A surface rich in methionine poses a problem of fit: its flexible, nonpolar side chains offer little to hydrogen bonds, while the polar groups among them are costly to bury without a partner. The site examined here, on nascent polypeptide-associated complex protein, was of this kind. A helical stretch carried M12, M15, M16 and M19, and nearby strands and loops mixed M51 with T49, R54, Q56 and Q60. All structures and outcomes below were computed, and none was measured.

Target sequence: MFGGGGMNPRKMQQMMEQMGIDVDELDATEVVISLDDGTEVVFSDPDVTKMDARGQETYQVLGDPVERDAADAIEAAPADDSDDTDDDDAIPQGDVDIVVQRASVPEDEAREALEAADGDLAAAIDHVDE

Starting nanobody: EVQLVESGGGLVQPGGSLRLSCAASGFTISSNHMSWVRQAPGKGLEWVSYIIAHSDLTNYADSVKGRFTISRDNSKNTLYLQMNSLRAEDTASYYCARMDIWRYLFDVWGQGTLVTVSS

Modelled complex:
Amino acid sequence: MFGGGGMNPRKMQQMMEQMGIDVDELDATEVVISLDDGTEVVFSDPDVTKMDARGQETYQVLGDPVERDAADAIEAAPADDSDDTDDDDAIPQGDVDIVVQRASVPEDEAREALEAADGDLAAAIDHVDE
Amino acid sequence: EVQLVESGGGLVQPGGSLRLSCAASGFTISSNHMSWVRQAPGKGLEWVSYIIAHSDLTNYADSVKGRFTISRDNSKNTLYLQMNSLRAEDTASYYCARMDIWRYLFDVWGQGTLVTVSS
């Protein structure tokens, strides 16, 4: 630590408060950034820190985001209840839930439609709808 | 490699002005929270000023408010500290530093540039 030896994180935090910077860690489960082109950037279980500097709030979000269409926002994210079946090209529960919601069918029927459509969500919805 | 290099220090009379420069390499200044920190001889570090990433929001220590101005030039990837109405108590080594608010530290420091305010 150059020239500033002895400044530990606790002292640094105090100096930040003295300079009008308040830093709070948020216990976030998800952050969604909705873009104007209809896509979403989704962070699952991210590290979120809020910085308030003289009334201006800045949030830093750290994680491994994924992009999705806004139509997938309805419980399509990797849910905290996801099974471990995604590692062998199995049909994701998120896709099944979308078919259930869009086509108003039971989960079993939605899963069968996705299997018949080789995992193609749009084709599966069309298949079930007739 | 990530580097900060300060320049522009020197000897100046009380009431004078001086502009410090801090050239960054290996990262983009405008995308980072940046600070000037100083250390007077035999004393601890004093946080002088900061500028927030992607923003013109700045703040200053009470001891320099109204006299010092932090700014950046994104085309040159350079941070500045304009120091006006200098006083003897402003004599210090001045460091440019990048803030890492997640770890509550300055993670990149320059080598420092000495400013001496003396008659």

Residues were numbered sequentially along each chain, not by an antibody scheme. A script chose the replacements, all in the binder, and each step was compared with the parent, the best design up to that point.

Step 1, H33F/S55T/W102F, gave a better predicted binder and became the parent. In CDR1, H33 had only grazed target M51, whereas F33 lay against target I21. T55 made firmer contact with target Q56. In CDR3, F102 gave up the tryptophan's hydrogen bond to target Q60 but extended its contacts from target T49 and Q60 to M51 and T58. Broader nonpolar coverage may have outweighed the lost bond, though no replacement was isolated.

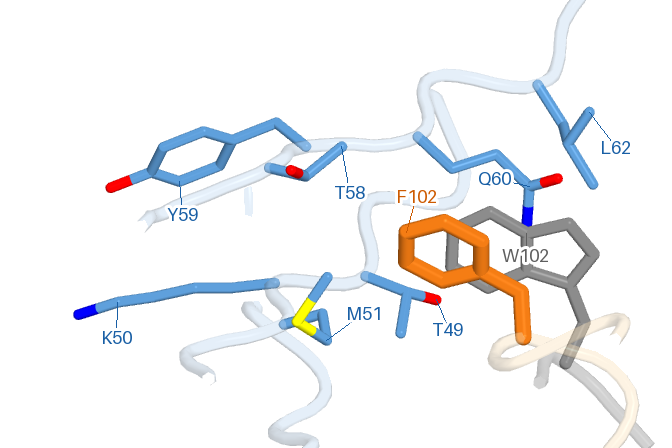
W102F near target T49, M51, T58 and Q60, with the old side chain gray, the new one orange and target residues blue. In every panel, a dashed line is a polar contact in that particular model; the text counts only contacts that most of the models share.

Step 2 introduced S35I/L57I/I101P, producing a better predicted binder that was carried forward. I35 reached target M19, where serine had made no lasting contact, and I57 stayed against target R54. P101 kept target M51 but released M16 and I21. Extra contact with the methionine or a stiffer CDR3 could have helped.

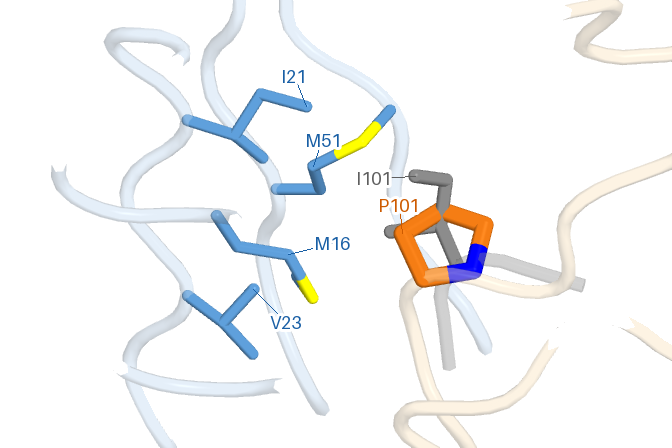
I101P with target M16, I21, V23 and M51.

Step 3, I52F/P101L/F106S, yielded a far poorer predicted binder. F52 in CDR2 lost target R54, while L101 added target M16. F106 had rested on target M12 and M15, but serine scarcely reached M12. Removing nonpolar cover from the helix was one plausible cost.

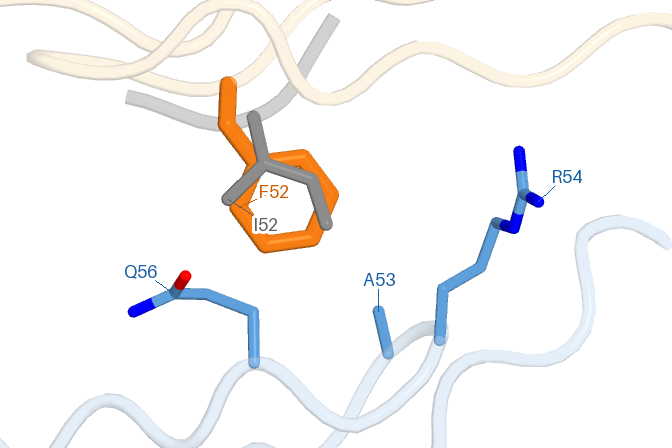
I52F with target A53, R54 and Q56.

With Y50F/T58W/F102L, step 4 was a far poorer predicted binder. The complex could not be modelled reliably, so the new contacts were unknown. The replacements removed the hydroxyl through which Y50 bonded to the backbone of target M19, and the ring that F102 laid across the target strands.

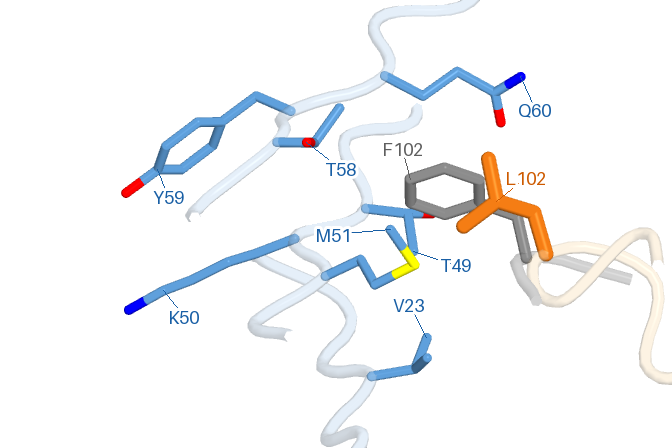
F102L with target T49, M51, T58 and Q60.

Step 5 combined T55P/N59S/Y104R and made a poorer predicted binder. P55 loosened contact with target Q56. S59 still bonded to target R54 but lost asparagine's bond to the M19 backbone. R104 formed a hydrogen bond to target Q13 and kept M16 and V23, but left M12. The new polar contact apparently did not repay these losses.

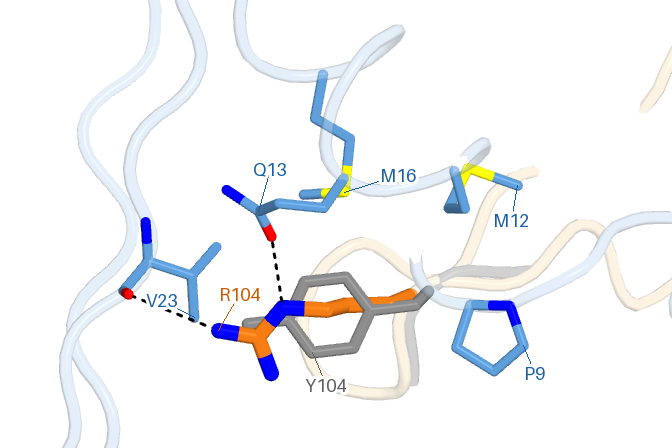
Y104R with target M12, Q13, M16 and V23.

In step 6, I57N/T58Y/F102L gave a far poorer predicted binder. N57 only brushed target R54, which isoleucine had leaned on. Y58 preserved a bond to R54, made through the binder's backbone. L102 retained target T49 and Q60 but lost M51 and T58, suggesting that leucine covered this strand surface less well than a flat ring.

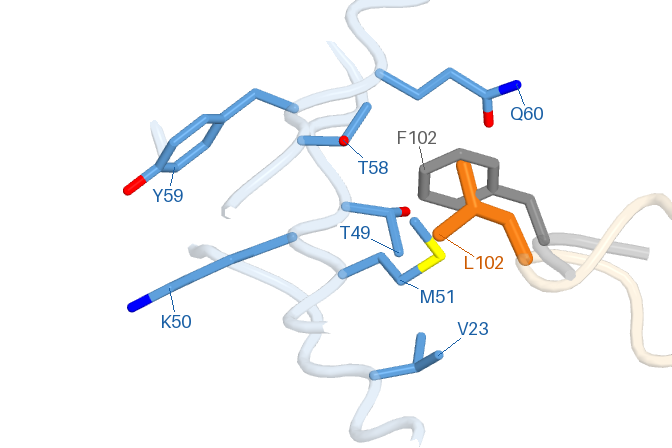
F102L with target V23, T49, M51, T58 and Q60.

Step 7 brought Y50N/F102W/L105V, and the result was a far poorer predicted binder. N50 still touched target M19 but lost both the backbone bond and target I21. W102 kept all of phenylalanine's partners and added target K50, while position 105 remained at the fringe of target M12. The contacts pointed most directly to position 50, without clearing tryptophan.

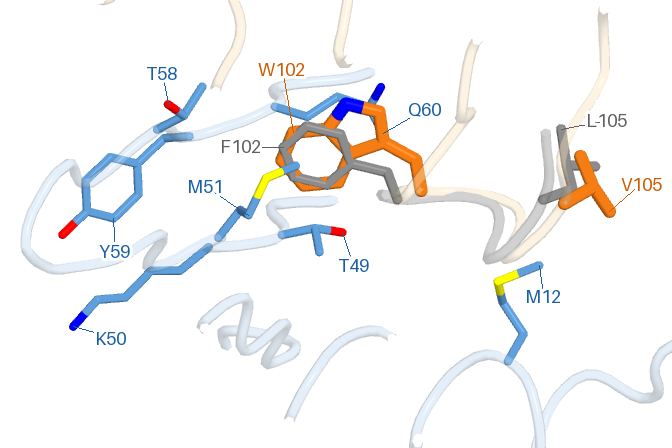
F102W/L105V with target M12, T49, K50, M51 and Q60.

Y50V/N59L/F102Q, in step 8, produced a far poorer predicted binder with no dependable binding geometry. Neither valine nor leucine could supply the side-chain bonds that Y50 and N59 had made to the backbone of target M19. Glutamine also put a polar group where a ring had met target M51.

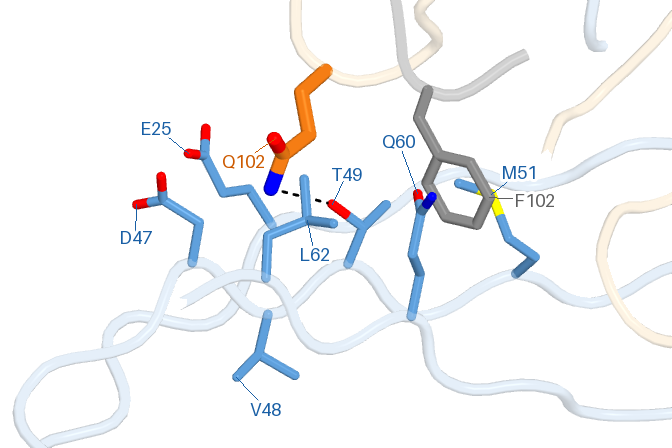
F102Q with target T49, M51, Q60 and L62.

Step 9, A53P/L105M, was a comparable predicted binder, and the parent was retained. Binder position 53 had no persistent target contact with either side chain, and M105, like leucine, just skimmed target M12. Both seemed peripheral to the interface.

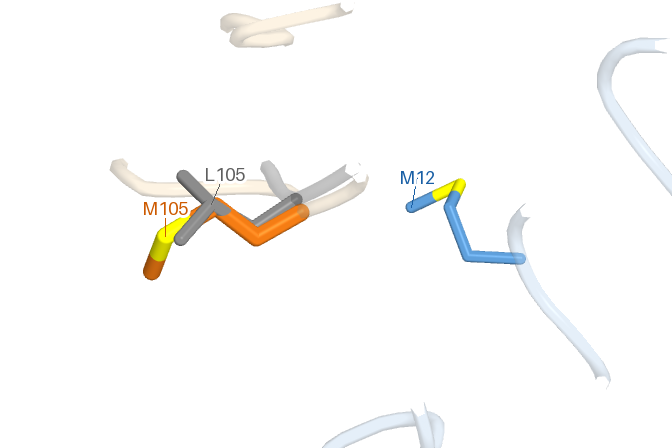
L105M with target M12.

At step 10, T55A/F102R/F106V left a far poorer predicted binder. A55 lost target Q56, and V106 kept target M12 but not M15. R102 formed a hydrogen bond to target T49 yet withdrew from target M51 and T58, as leucine had. A charged side chain appeared ill suited to that partly nonpolar patch.

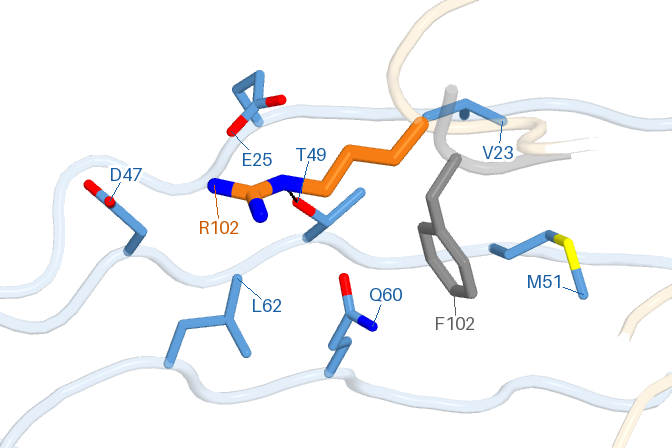
F102R with target E25, D47, T49, M51 and Q60.

Step 11 tested Y50I/Y104N/F106D, which proved a poorer predicted binder. I50 stayed on target M19 and I21 without the backbone bond. N104 traded tyrosine's contacts with target M12, Q13, M16 and V23 for a bond to Q60, and D106 made no stable contact. The two polar residues probably left the helix methionines less well covered.

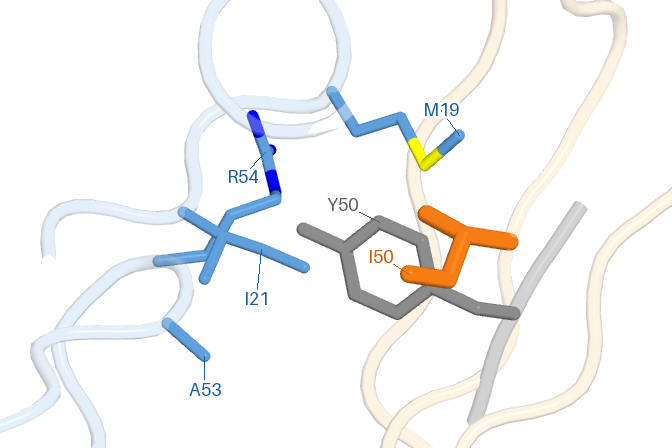
Y50I with target M19, I21, A53 and R54.

Step 12, A53P/F106V, gave a better predicted binder and became the new parent. P53 stayed clear of the target, and V106 held target M12 while releasing M15. Binder I35 also lost target M19, T55 loosened from Q56, and N59 lost its bond to R54, so the contacts did not explain the gain. The result did suggest that V106 had not by itself caused the decline in step 10.

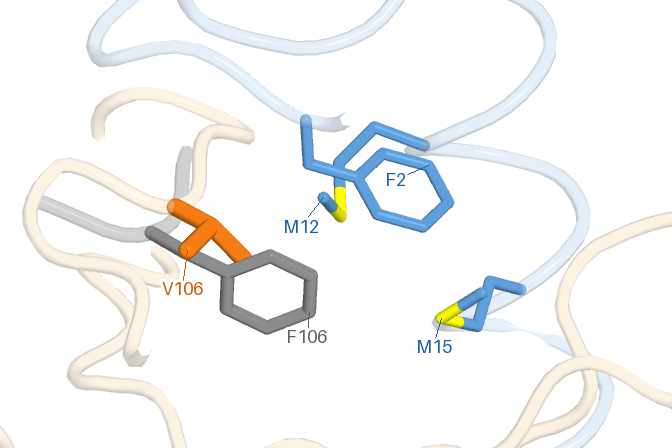
F106V with target F2, M12 and M15.

In step 13, T55V/T58I/N59D made a poorer predicted binder. V55 remained marginal, and I58 kept the backbone bond to target R54. D59 formed a salt bridge with R54, but both it and Y50 lost their bonds to the backbone of target M19. Aspartate cannot donate a hydrogen bond as asparagine does, and the charge pair apparently did not compensate.

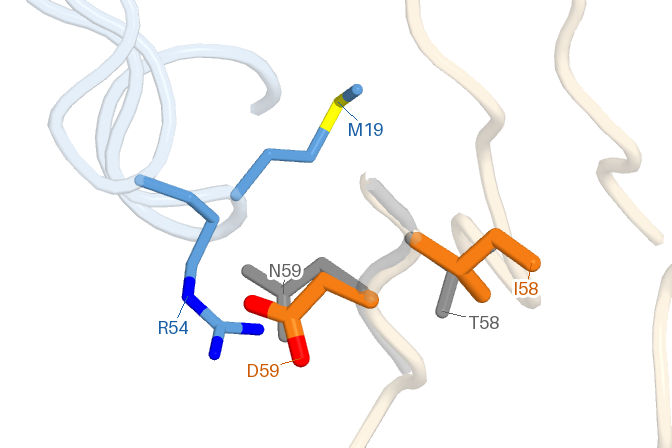
N59D/T58I with target M19 and R54.

Step 14 paired Y50F/P101V, giving a poorer predicted binder. F50 retained tyrosine's contacts with target M19, I21, A53 and R54, lacking only the hydrogen bond. V101 added target M16 to M51. The missing hydroxyl was a likely cause, although the loss of proline's rigidity could not be separated from it.

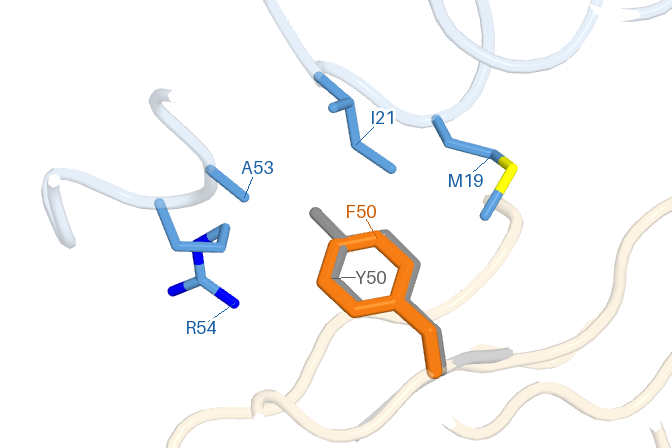
Y50F with target M19, I21, A53 and R54.

I52Y/Y104W made step 15 a far poorer predicted binder. Y52 gained target M51 and a hydrogen bond to target T58, while W104 met the same target Q13, M16 and V23 as tyrosine. However, binder Y50 lost target R54 and its bond to the M19 backbone. The larger side chains may have displaced it.

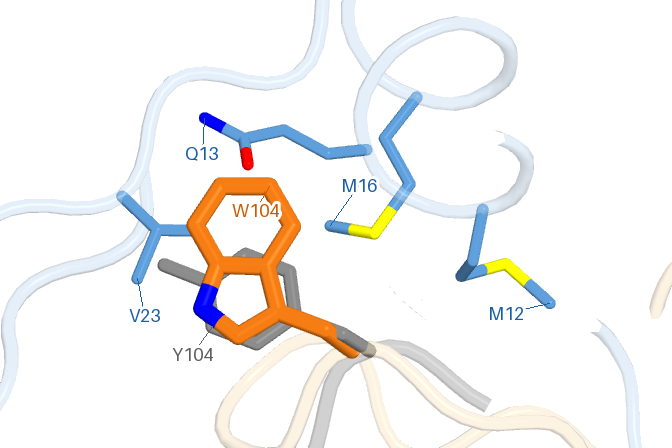
Y104W with target M12, Q13, M16 and V23.

Step 16, Y50N/F102D/Y104W, was a far poorer predicted binder, and its placement on the target was too uncertain to assign contacts. It shortened position 50, enlarged position 104 and replaced the ring on the target strands with a carboxylate, which would be costly to bury.

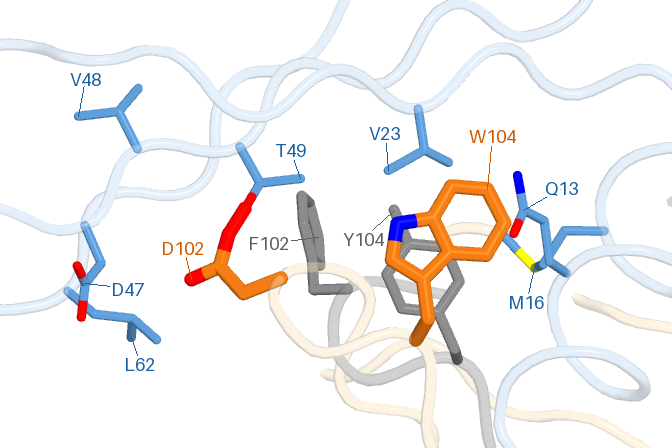
F102D/Y104W with target Q13, M16, V23, D47 and T49.

The best design overall came from step 12 and carried H33F/S35I/A53P/S55T/L57I/I101P/W102F/F106V. It was a far better predicted binder than the starting nanobody, though its interface was modelled with only moderate confidence.

Final nanobody: EVQLVESGGGLVQPGGSLRLSCAASGFTISSNFMIWVRQAPGKGLEWVSYIIPHTDITNYADSVKGRFTISRDNSKNTLYLQMNSLRAEDTASYYCARMDPFRYLVDVWGQGTLVTVSS

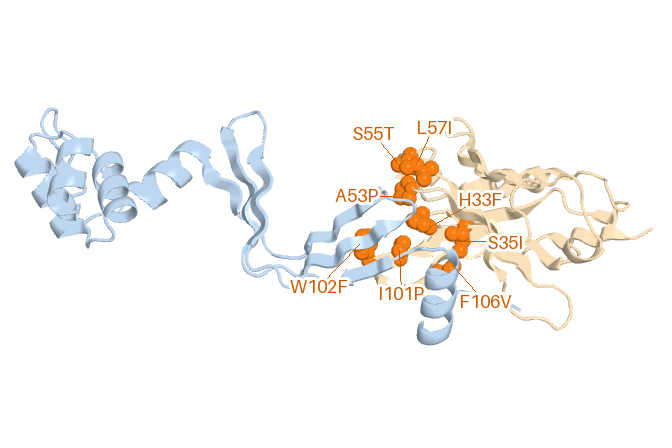
The whole final complex, with the target pale blue, the binder pale orange and side chains differing from the start as orange spheres.

The predictions favored close nonpolar contact, secured by hydrogen bonds to the backbone of target M19. Binder Y50 and N59 supplied those bonds, so position 50 called for a ring bearing a hydroxyl and position 59 for a neutral amide. Phenylalanine was preferred at 102, across target T49, M51, T58 and Q60, and tyrosine at 104, against target Q13, M16 and V23. Nonpolar F33, I52, I57, P101 and V106 completed the binder's loop contacts, while its framework residues, including V37, L45, W47, Y95 and W109, covered target F2, M7, M15 and M19.

Because replacements always came in groups, these preferences remained inferences. The predictions disfavored designs that gave up the M19 backbone bonds, placed aromatic rings at 52, replaced F102 or Y104, or put polar residues at 106. New hydrogen bonds or a salt bridge did not rescue designs that had surrendered those backbone bonds or their nonpolar cover.